# A two-helix grip on an Azospirillum response regulator

## How the starting design sat

The target was a response regulator from Azospirillum, possibly just one domain of it; proteins of this family act in bacterial signalling and are typically switched by phosphorylation. The binder was a minibinder of 94 residues. Nothing here was measured: the structures were computed, and each verdict on binding is a prediction drawn from a modelled interface.

Target sequence: MERAVPPSVHIIIAEDEALAVMALQEALERAGYRVTVTHNGLRALDAERHDPADVLLTDLCMPQLGGAELIRQIRARRPGLPVVVMTGSPPPGGKDELQAQDPGQMEILIKPLDPANVVRTITTILTISS

Starting design: SEEERRLVREAYRLQREIVEEGKKVKEENRRLRGKMSEKDLEEVEEIVRKLANRVEELDDEIENPALREAIIRELREALREFRELLEIIRRARQ

Folding the sequences together gives this model.
Amino acid sequence: MERAVPPSVHIIIAEDEALAVMALQEALERAGYRVTVTHNGLRALDAERHDPADVLLTDLCMPQLGGAELIRQIRARRPGLPVVVMTGSPPPGGKDELQAQDPGQMEILIKPLDPANVVRTITTILTISS
Amino acid sequence: SEEERRLVREAYRLQREIVEEGKKVKEENRRLRGKMSEKDLEEVEEIVRKLANRVEELDDEIENPALREAIIRELREALREFRELLEIIRRARQ
């Protein structure tokens, strides 16, 4: 099937677990999204600077730069950027600990993730944020 | 390739299954205040053995060496964590 609607919606994934990244990339690409994969927060920050994202999909626990700090730095440049957080343990204060009063949409998904649910969450967050 | 995409989907599903079974065991042990019976533990070990067999079957299916390494290492790590949980539970019962 050929897509006739460029530019494609761009998702940056920041996730250090290789199998999870591969599964998420496969599912998001099948849904028609353009995906950039990064394995730590510093690489995600750099990738977003060079090729802006429409959604950040990030783990919280990563080497180099953790997900909370990644969100903070990216939203300093891109206020309101929609974020989907993947975590094994939600933060005690929930979304509020991560939002830092930014107006952007945020959803928290609990690992282990169903890739189909991630796709649905991203599609919903994009609809609300547009 | 489509076959590699299928293997990734299957591998991730297996990883989730391993993690979820471990969570169930941890929660059941907590509910029983550390007093899981020997029969309960033997049933869990059978589950672990079946999951381990599925990991080895998947290892045999993956032809691309780099993909096999990435996938199988993570699956074996998940199994190792589950086995470590069982060892902790067994020791605490003694």

The starting design laid two of its helices on the target. Helix 1 did most of the work. Its Arg5 and Arg9 sat by target Glu26, Val8 touched target Met22 and Ala23, and Ala11 and Gln15 met target Leu19. Tyr12 sat among target Leu19, Ala20, Ala23, Leu113 and Pro115, with a hydrogen bond to the backbone of Leu113. Further along, Arg16, Val19 and Glu20 lay on the target loop around Pro112, and Lys23 hydrogen-bonded to the backbone of target Lys111. Helix 3 added Leu67 against target Met22, Leu75 against target Leu19, and Glu74, which touched target Ala18 and Leu19 and hydrogen-bonded to their backbone.

## Arg16 and the target's Pro112–Asp114 loop

The first variant carried one swap, p.Arg16Tyr. The complex formed by the target and this binder was likely looser than with the starting design, which remained the best design so far. Arg16 had touched target Pro112, Leu113 and Asp114; Tyr16 kept the first two and lost Asp114. On helix 3, Glu74 also lost its contact with target Ala18, and Leu75 its contact with target Leu19. A likely reason is that tyrosine has no positive charge to offer the acidic Asp114.

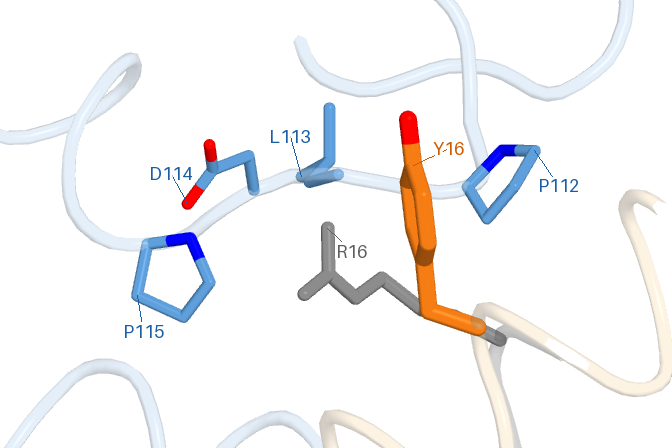
Close-up of p.Arg16Tyr, with the old side chain in gray, the new one in orange and target Pro112, Leu113, Asp114 and Pro115 in blue. These views use one predicted model apiece and draw its polar contacts as dashes; the text follows the consensus of the predictions, so the two can differ.

Another variant paired p.Arg5His with p.Arg16Tyr. Predicted outcome of the pair: it destabilized the complex with the target, so the best design so far stood. Arg5 had rested on target Glu26, but the model gave neither new side chain a placement worth trusting. Since p.Arg16Tyr alone was also predicted to be worse, the pair says little about histidine at position 5.

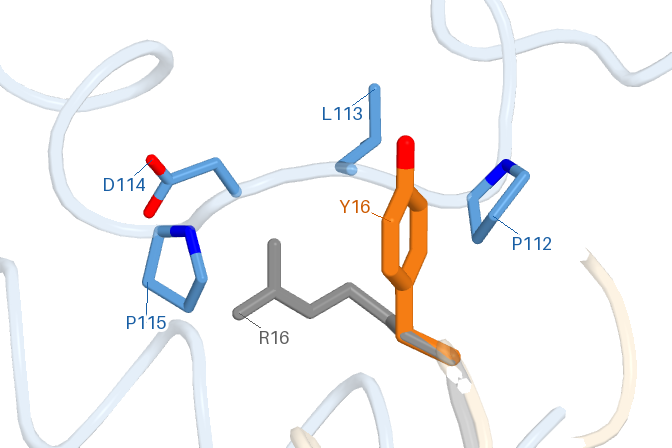
Close-up of p.Arg16Tyr from the paired variant, laid onto the earlier design's pose, near target Pro112, Leu113, Asp114 and Pro115.

## Glu74 at the Ala18–Leu19 backbone, and Lys23 at Lys111

Helix 3 was altered in a variant with p.Arg5Gln and p.Glu74Ile. On this prediction, the two swaps together would make binding much weaker, and they were not carried forward. Glu74 had hydrogen-bonded to the backbone of target Ala18 and Leu19; isoleucine's side chain cannot hydrogen-bond at all, which may explain part of the loss. Gln5 also gave up a positive charge near target Glu26. Neither new residue was placed reliably, so the shares cannot be divided.

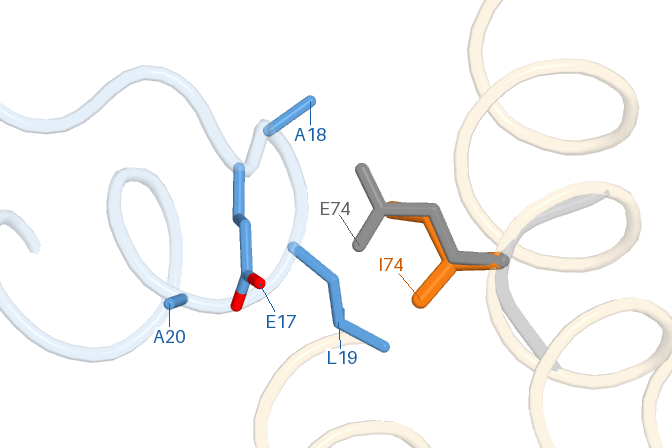
Close-up of p.Glu74Ile, laid onto the earlier design's pose, with target Glu17, Ala18, Leu19 and Ala20.

A further variant joined p.Lys23Tyr to p.Glu74Leu. The complex it formed with the target was likely much looser than with the best design so far, which was kept. Leucine, like isoleucine, cannot replace the hydrogen bonds of Glu74, while Tyr23 took the place of a lysine bonded to the backbone of target Lys111. The modelled positions of both were uncertain, and this variant alone could not say which swap mattered more.

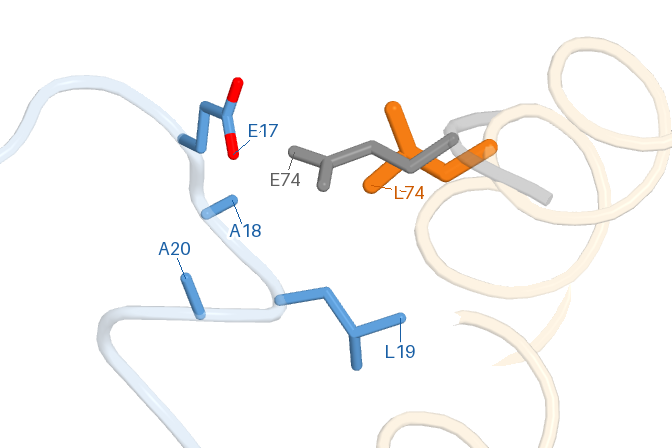
Close-up of p.Glu74Leu beside target Glu17, Ala18, Leu19 and Ala20.

One variant tested p.Lys23Tyr by itself. Predicted outcome: it left the complex with the target about unchanged, and the best design so far was retained. The lysine's hydrogen bond to the backbone of target Lys111 was gone, and Tyr23 made only glancing contact with target Lys111 and Pro112. That bond therefore probably contributed little. It also suggests that p.Glu74Leu, alone or in combination, accounted for much of the preceding loss.

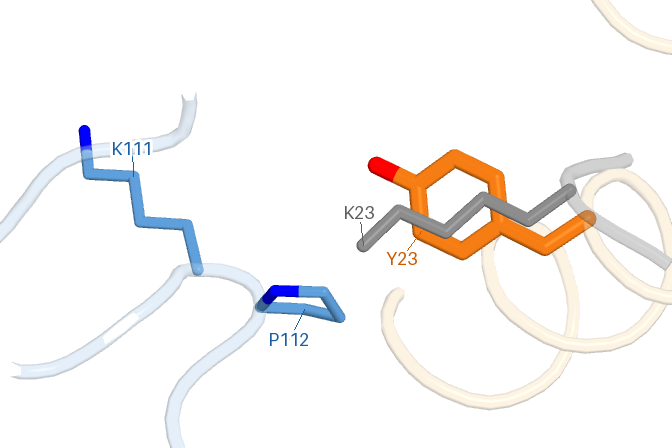
Close-up of p.Lys23Tyr beside target Lys111 and Pro112.

## Helix 1, from the loop to target Glu26

Position 16 was revisited with p.Arg16Lys. On this prediction, the swap would make binding weaker, so Arg16 stayed. Lys16 hydrogen-bonded to the backbone of target Leu113 and touched that residue, but no longer reached Pro112 or Asp114. Nearby, Val19 and Glu20 lost their contacts with target Pro112, and Lys23 its hydrogen bond to the backbone of Lys111. Lysine keeps the positive charge but has a slimmer end than arginine, which may be why it covered less of the loop.

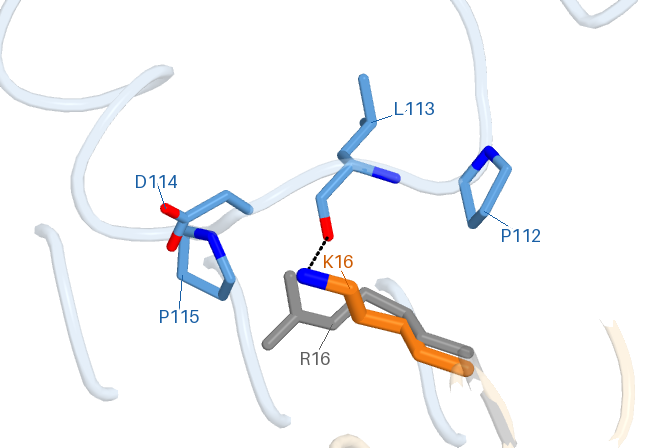
Close-up of p.Arg16Lys beside target Pro112, Leu113, Asp114 and Pro115.

Two swaps at separate points on helix 1, p.Val8Tyr and p.Glu20Arg, were made together. The complex formed by the target and this binder was likely much looser than with the best design so far, which did not change. Val8 had been a compact contact for target Met22 and Ala23, and Glu20 had lain against target Pro112. Tyrosine is far bulkier than valine and may not have fitted, but neither replacement was modelled with confidence and the two effects cannot be separated.

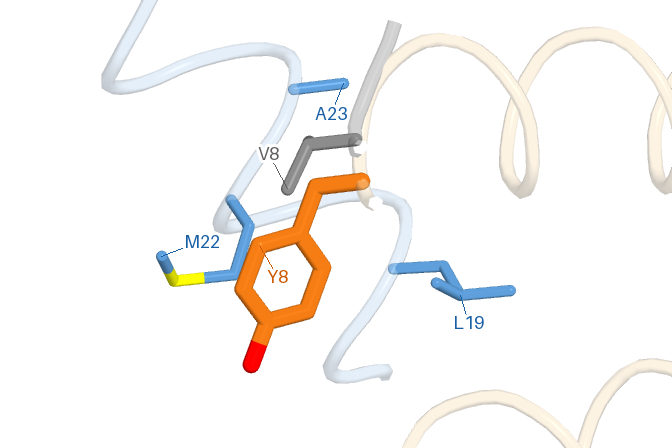
Close-up of p.Val8Tyr beside target Leu19, Met22 and Ala23.

The middle of helix 1 was changed through p.Arg9Leu and p.Tyr12Ile. Predicted outcome of the pair: it strongly destabilized the complex with the target, and neither swap was kept. Arg9 had formed a salt bridge with target Glu26, despite lying close to the like-charged Arg30, and Tyr12 had its broad set of contacts plus the hydrogen bond to the backbone of Leu113. Leucine cannot form the salt bridge, and isoleucine has neither a ring nor a hydroxyl. Either loss could have hurt; the new side chains had no dependable placement.

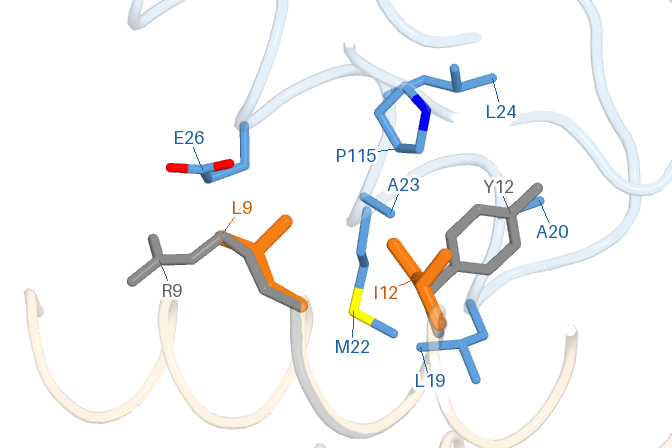
Close-up of p.Arg9Leu and p.Tyr12Ile, laid onto the earlier design's pose, with target residues including Leu19, Ala23, Glu26 and Pro115.

## Position 70 over Met22, and the charged end of helix 1

On helix 3, one variant carried p.Ala70Val. On this prediction, the swap would make binding stronger, and the variant became the best design so far. Ala70 had only grazed target Met22, whereas Val70 made firm contact with it. The likely reason is simple: valine offers more nonpolar surface to a nonpolar neighbour.

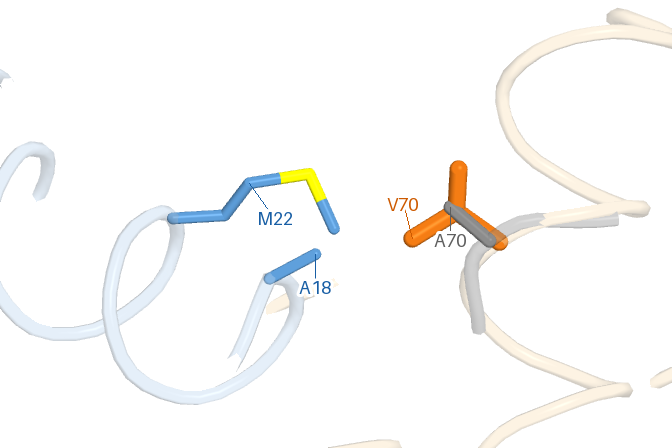
Close-up of p.Ala70Val beside target Ala18 and Met22.

With Val70 in place, p.Arg5Lys and p.Arg9Glu were introduced together. The resulting complex was likely much looser than with the best design so far, so both arginines stayed. Lys5 kept contact with target Glu26 and formed a salt bridge with it. Glu9 gained a salt bridge with target Arg30 but put a negative charge close to target Glu26, where Arg9 had supplied a positive one. That repulsion is a plausible cause, though the swaps were not tested apart.

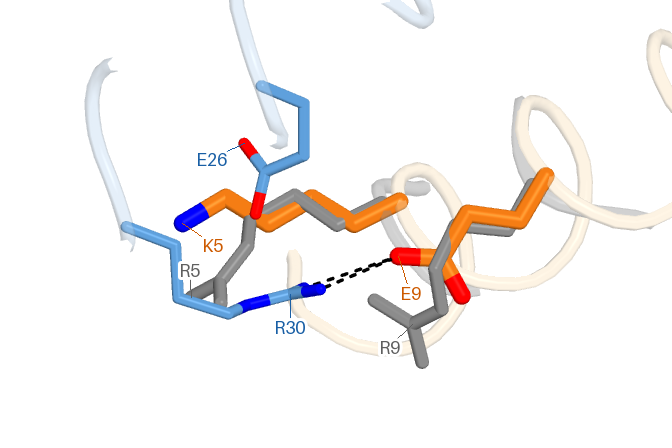
Close-up of p.Arg5Lys and p.Arg9Glu beside target Glu26 and Arg30.

Another helix 1 pair was p.Arg5Ile with p.Tyr12Phe. Predicted outcome: it strongly destabilized the complex with the target, leaving the best design so far in place. Phenylalanine keeps the ring of Tyr12 but lacks the hydroxyl, so it could not make the hydrogen bond to the backbone of target Leu113. Ile5 removed a positive charge near target Glu26. Both are reasonable suspects, but the model was unsure where either side chain went.

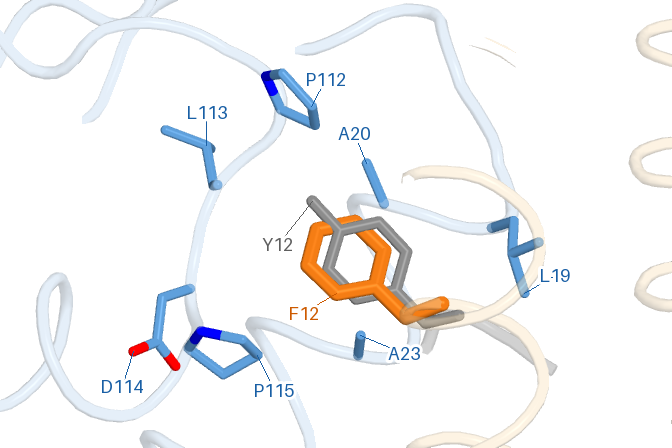
Close-up of p.Tyr12Phe among target residues including Leu19, Ala23, Leu113 and Pro115.

## Helix 3 over Glu17, Leu19 and Met22

Position 74 was tested alone with p.Glu74Lys. On this prediction, the swap would make binding weaker, and Glu74 was retained. Lys74 touched target Glu17 and Leu19 and formed a salt bridge with Glu17, but the contact with Ala18 and the hydrogen bonds to the backbone of Ala18 and Leu19 were gone. The new charge pairing apparently did not repay that loss.

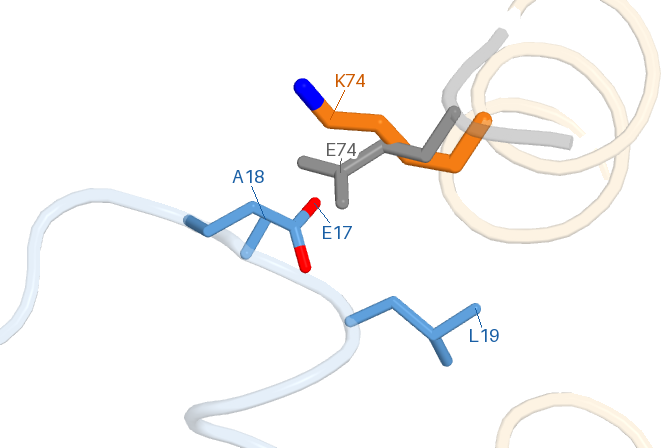
Close-up of p.Glu74Lys beside target Glu17, Ala18 and Leu19.

One variant changed both helices, with p.Tyr12Val and p.Val70Trp. The complex it formed with the target was likely much looser than with the best design so far, which was kept. Valine is much smaller than tyrosine and cannot hydrogen-bond through its side chain, while tryptophan is much larger than the valine that had met target Met22. Either change in size could have been costly, but neither residue settled into a clear position.

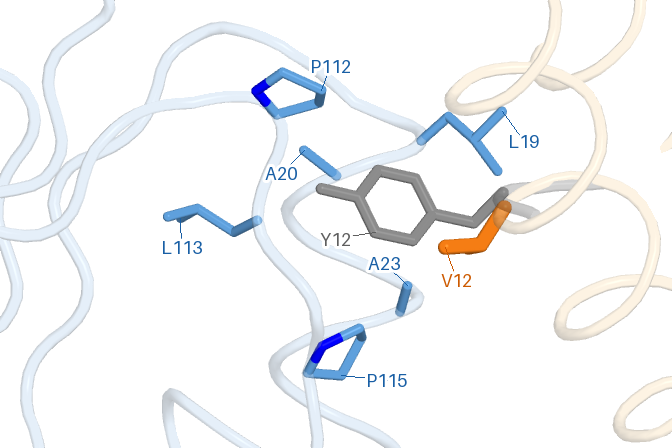
Close-up of p.Tyr12Val, laid onto the earlier design's pose, with target residues including Leu19, Ala23, Leu113 and Pro115.

## Helix 1 against Pro112 and Leu19

Two acidic positions on helix 1 were altered by p.Glu4Asp and p.Glu20Leu. Predicted outcome of the pair: it stabilized the complex with the target, and both swaps were carried forward in a new best design so far. Residue 4 had no steady target contact before or after. Leu20 still lay on target Pro112, and Arg16 gained a hydrogen bond to the backbone of Pro112. A nonpolar side chain suits proline better than a charged one, so Leu20 is the likelier contributor, though the pair was never split.

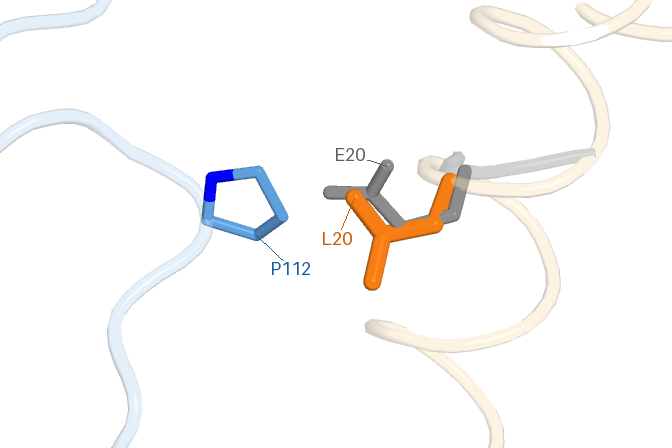
Close-up of p.Glu20Leu beside target Pro112.

A single swap, p.Ala11Asn, followed on the same helix. On this prediction, it would make binding much weaker, so Ala11 remained. That small residue had rested against target Leu19. Asparagine is larger and polar, a poor match for leucine, though its own placement was not modelled reliably.

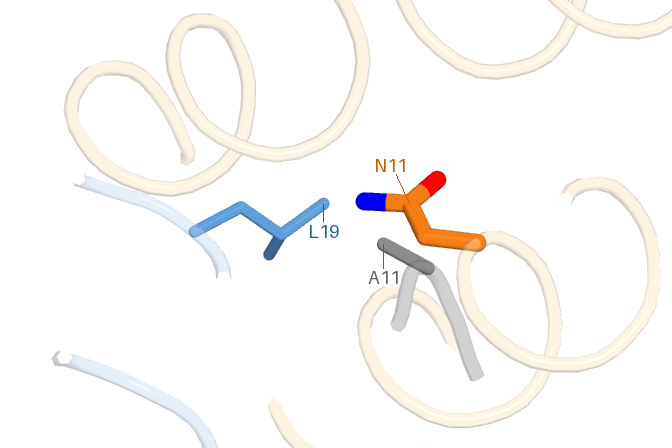
Close-up of p.Ala11Asn, laid onto the earlier design's pose, beside target Leu19.

## Position 70 again

The next variant combined p.Asp4Glu with p.Val70Glu. Its complex with the target was likely looser than with the best design so far, which kept Asp4 and Val70. Glu4, like Asp4, had no steady target contact. Glu70 only brushed target Met22, which Val70 had covered, and the contact Leu75 regained with target Leu19 did not offset the change. A charged side chain is a poor partner for methionine, which probably explains much of the result.

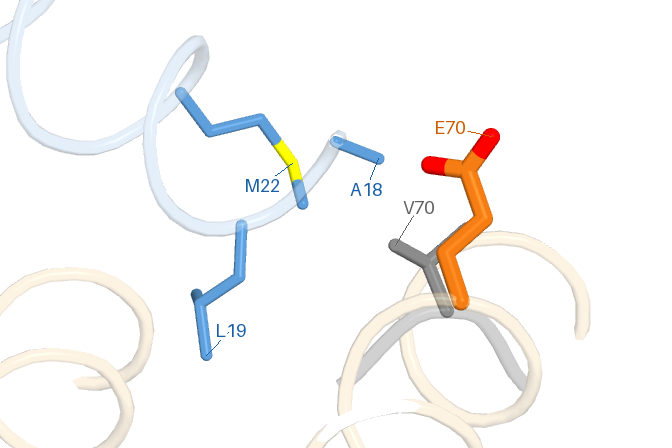
Close-up of p.Val70Glu beside target Ala18, Leu19 and Met22.

## The design that came through

The best design overall was the variant with p.Glu4Asp and p.Glu20Leu, built on p.Ala70Val. It was predicted to bind far better than the starting design, with a confidently modelled interface. In it, Arg5 touched target Glu26 and formed a salt bridge with Glu29, while Arg16 hydrogen-bonded to the backbone of target Pro112 and Leu113.

Best design: SEEDRRLVREAYRLQREIVLEGKKVKEENRRLRGKMSEKDLEEVEEIVRKLANRVEELDDEIENPALREVIIRELREALREFRELLEIIRRARQ

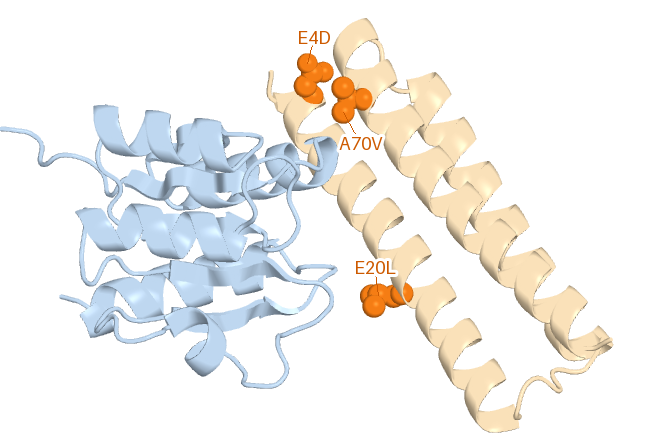
The whole final complex, with the target in pale blue, the binder in pale orange and the side chains that differ from the start, at positions 4, 20 and 70, as orange spheres.

## What this target wants from a binder

The predictions favor a helix 1 that is nonpolar in the middle and positively charged where the target is acidic. Arg16 has the clearest support: both tyrosine and lysine were predicted to be worse there, and both lost target Asp114. Ala11 should stay small and nonpolar against target Leu19. Tyr12 looks important for its ring and its hydrogen bond to the backbone of Leu113, but every swap there came with another. The same caution applies to Arg5 and Arg9 near target Glu26, and to Val8 over Met22 and Ala23. Leucine at position 20 suits target Pro112, with credit still shared with position 4. Position 23 seems tolerant, at least of tyrosine.

On helix 3, the predictions favor glutamate at position 74, where it can hydrogen-bond to the target backbone; lysine alone was worse, and isoleucine and leucine fared badly in pairs. Position 70 wants a modest nonpolar side chain over target Met22: valine improved on alanine, while glutamate and tryptophan did worse in company. What to avoid is negative charge beside target Glu26, polar or charged groups facing Leu19 and Met22 without a bond to make, and bulk where a small side chain already fits.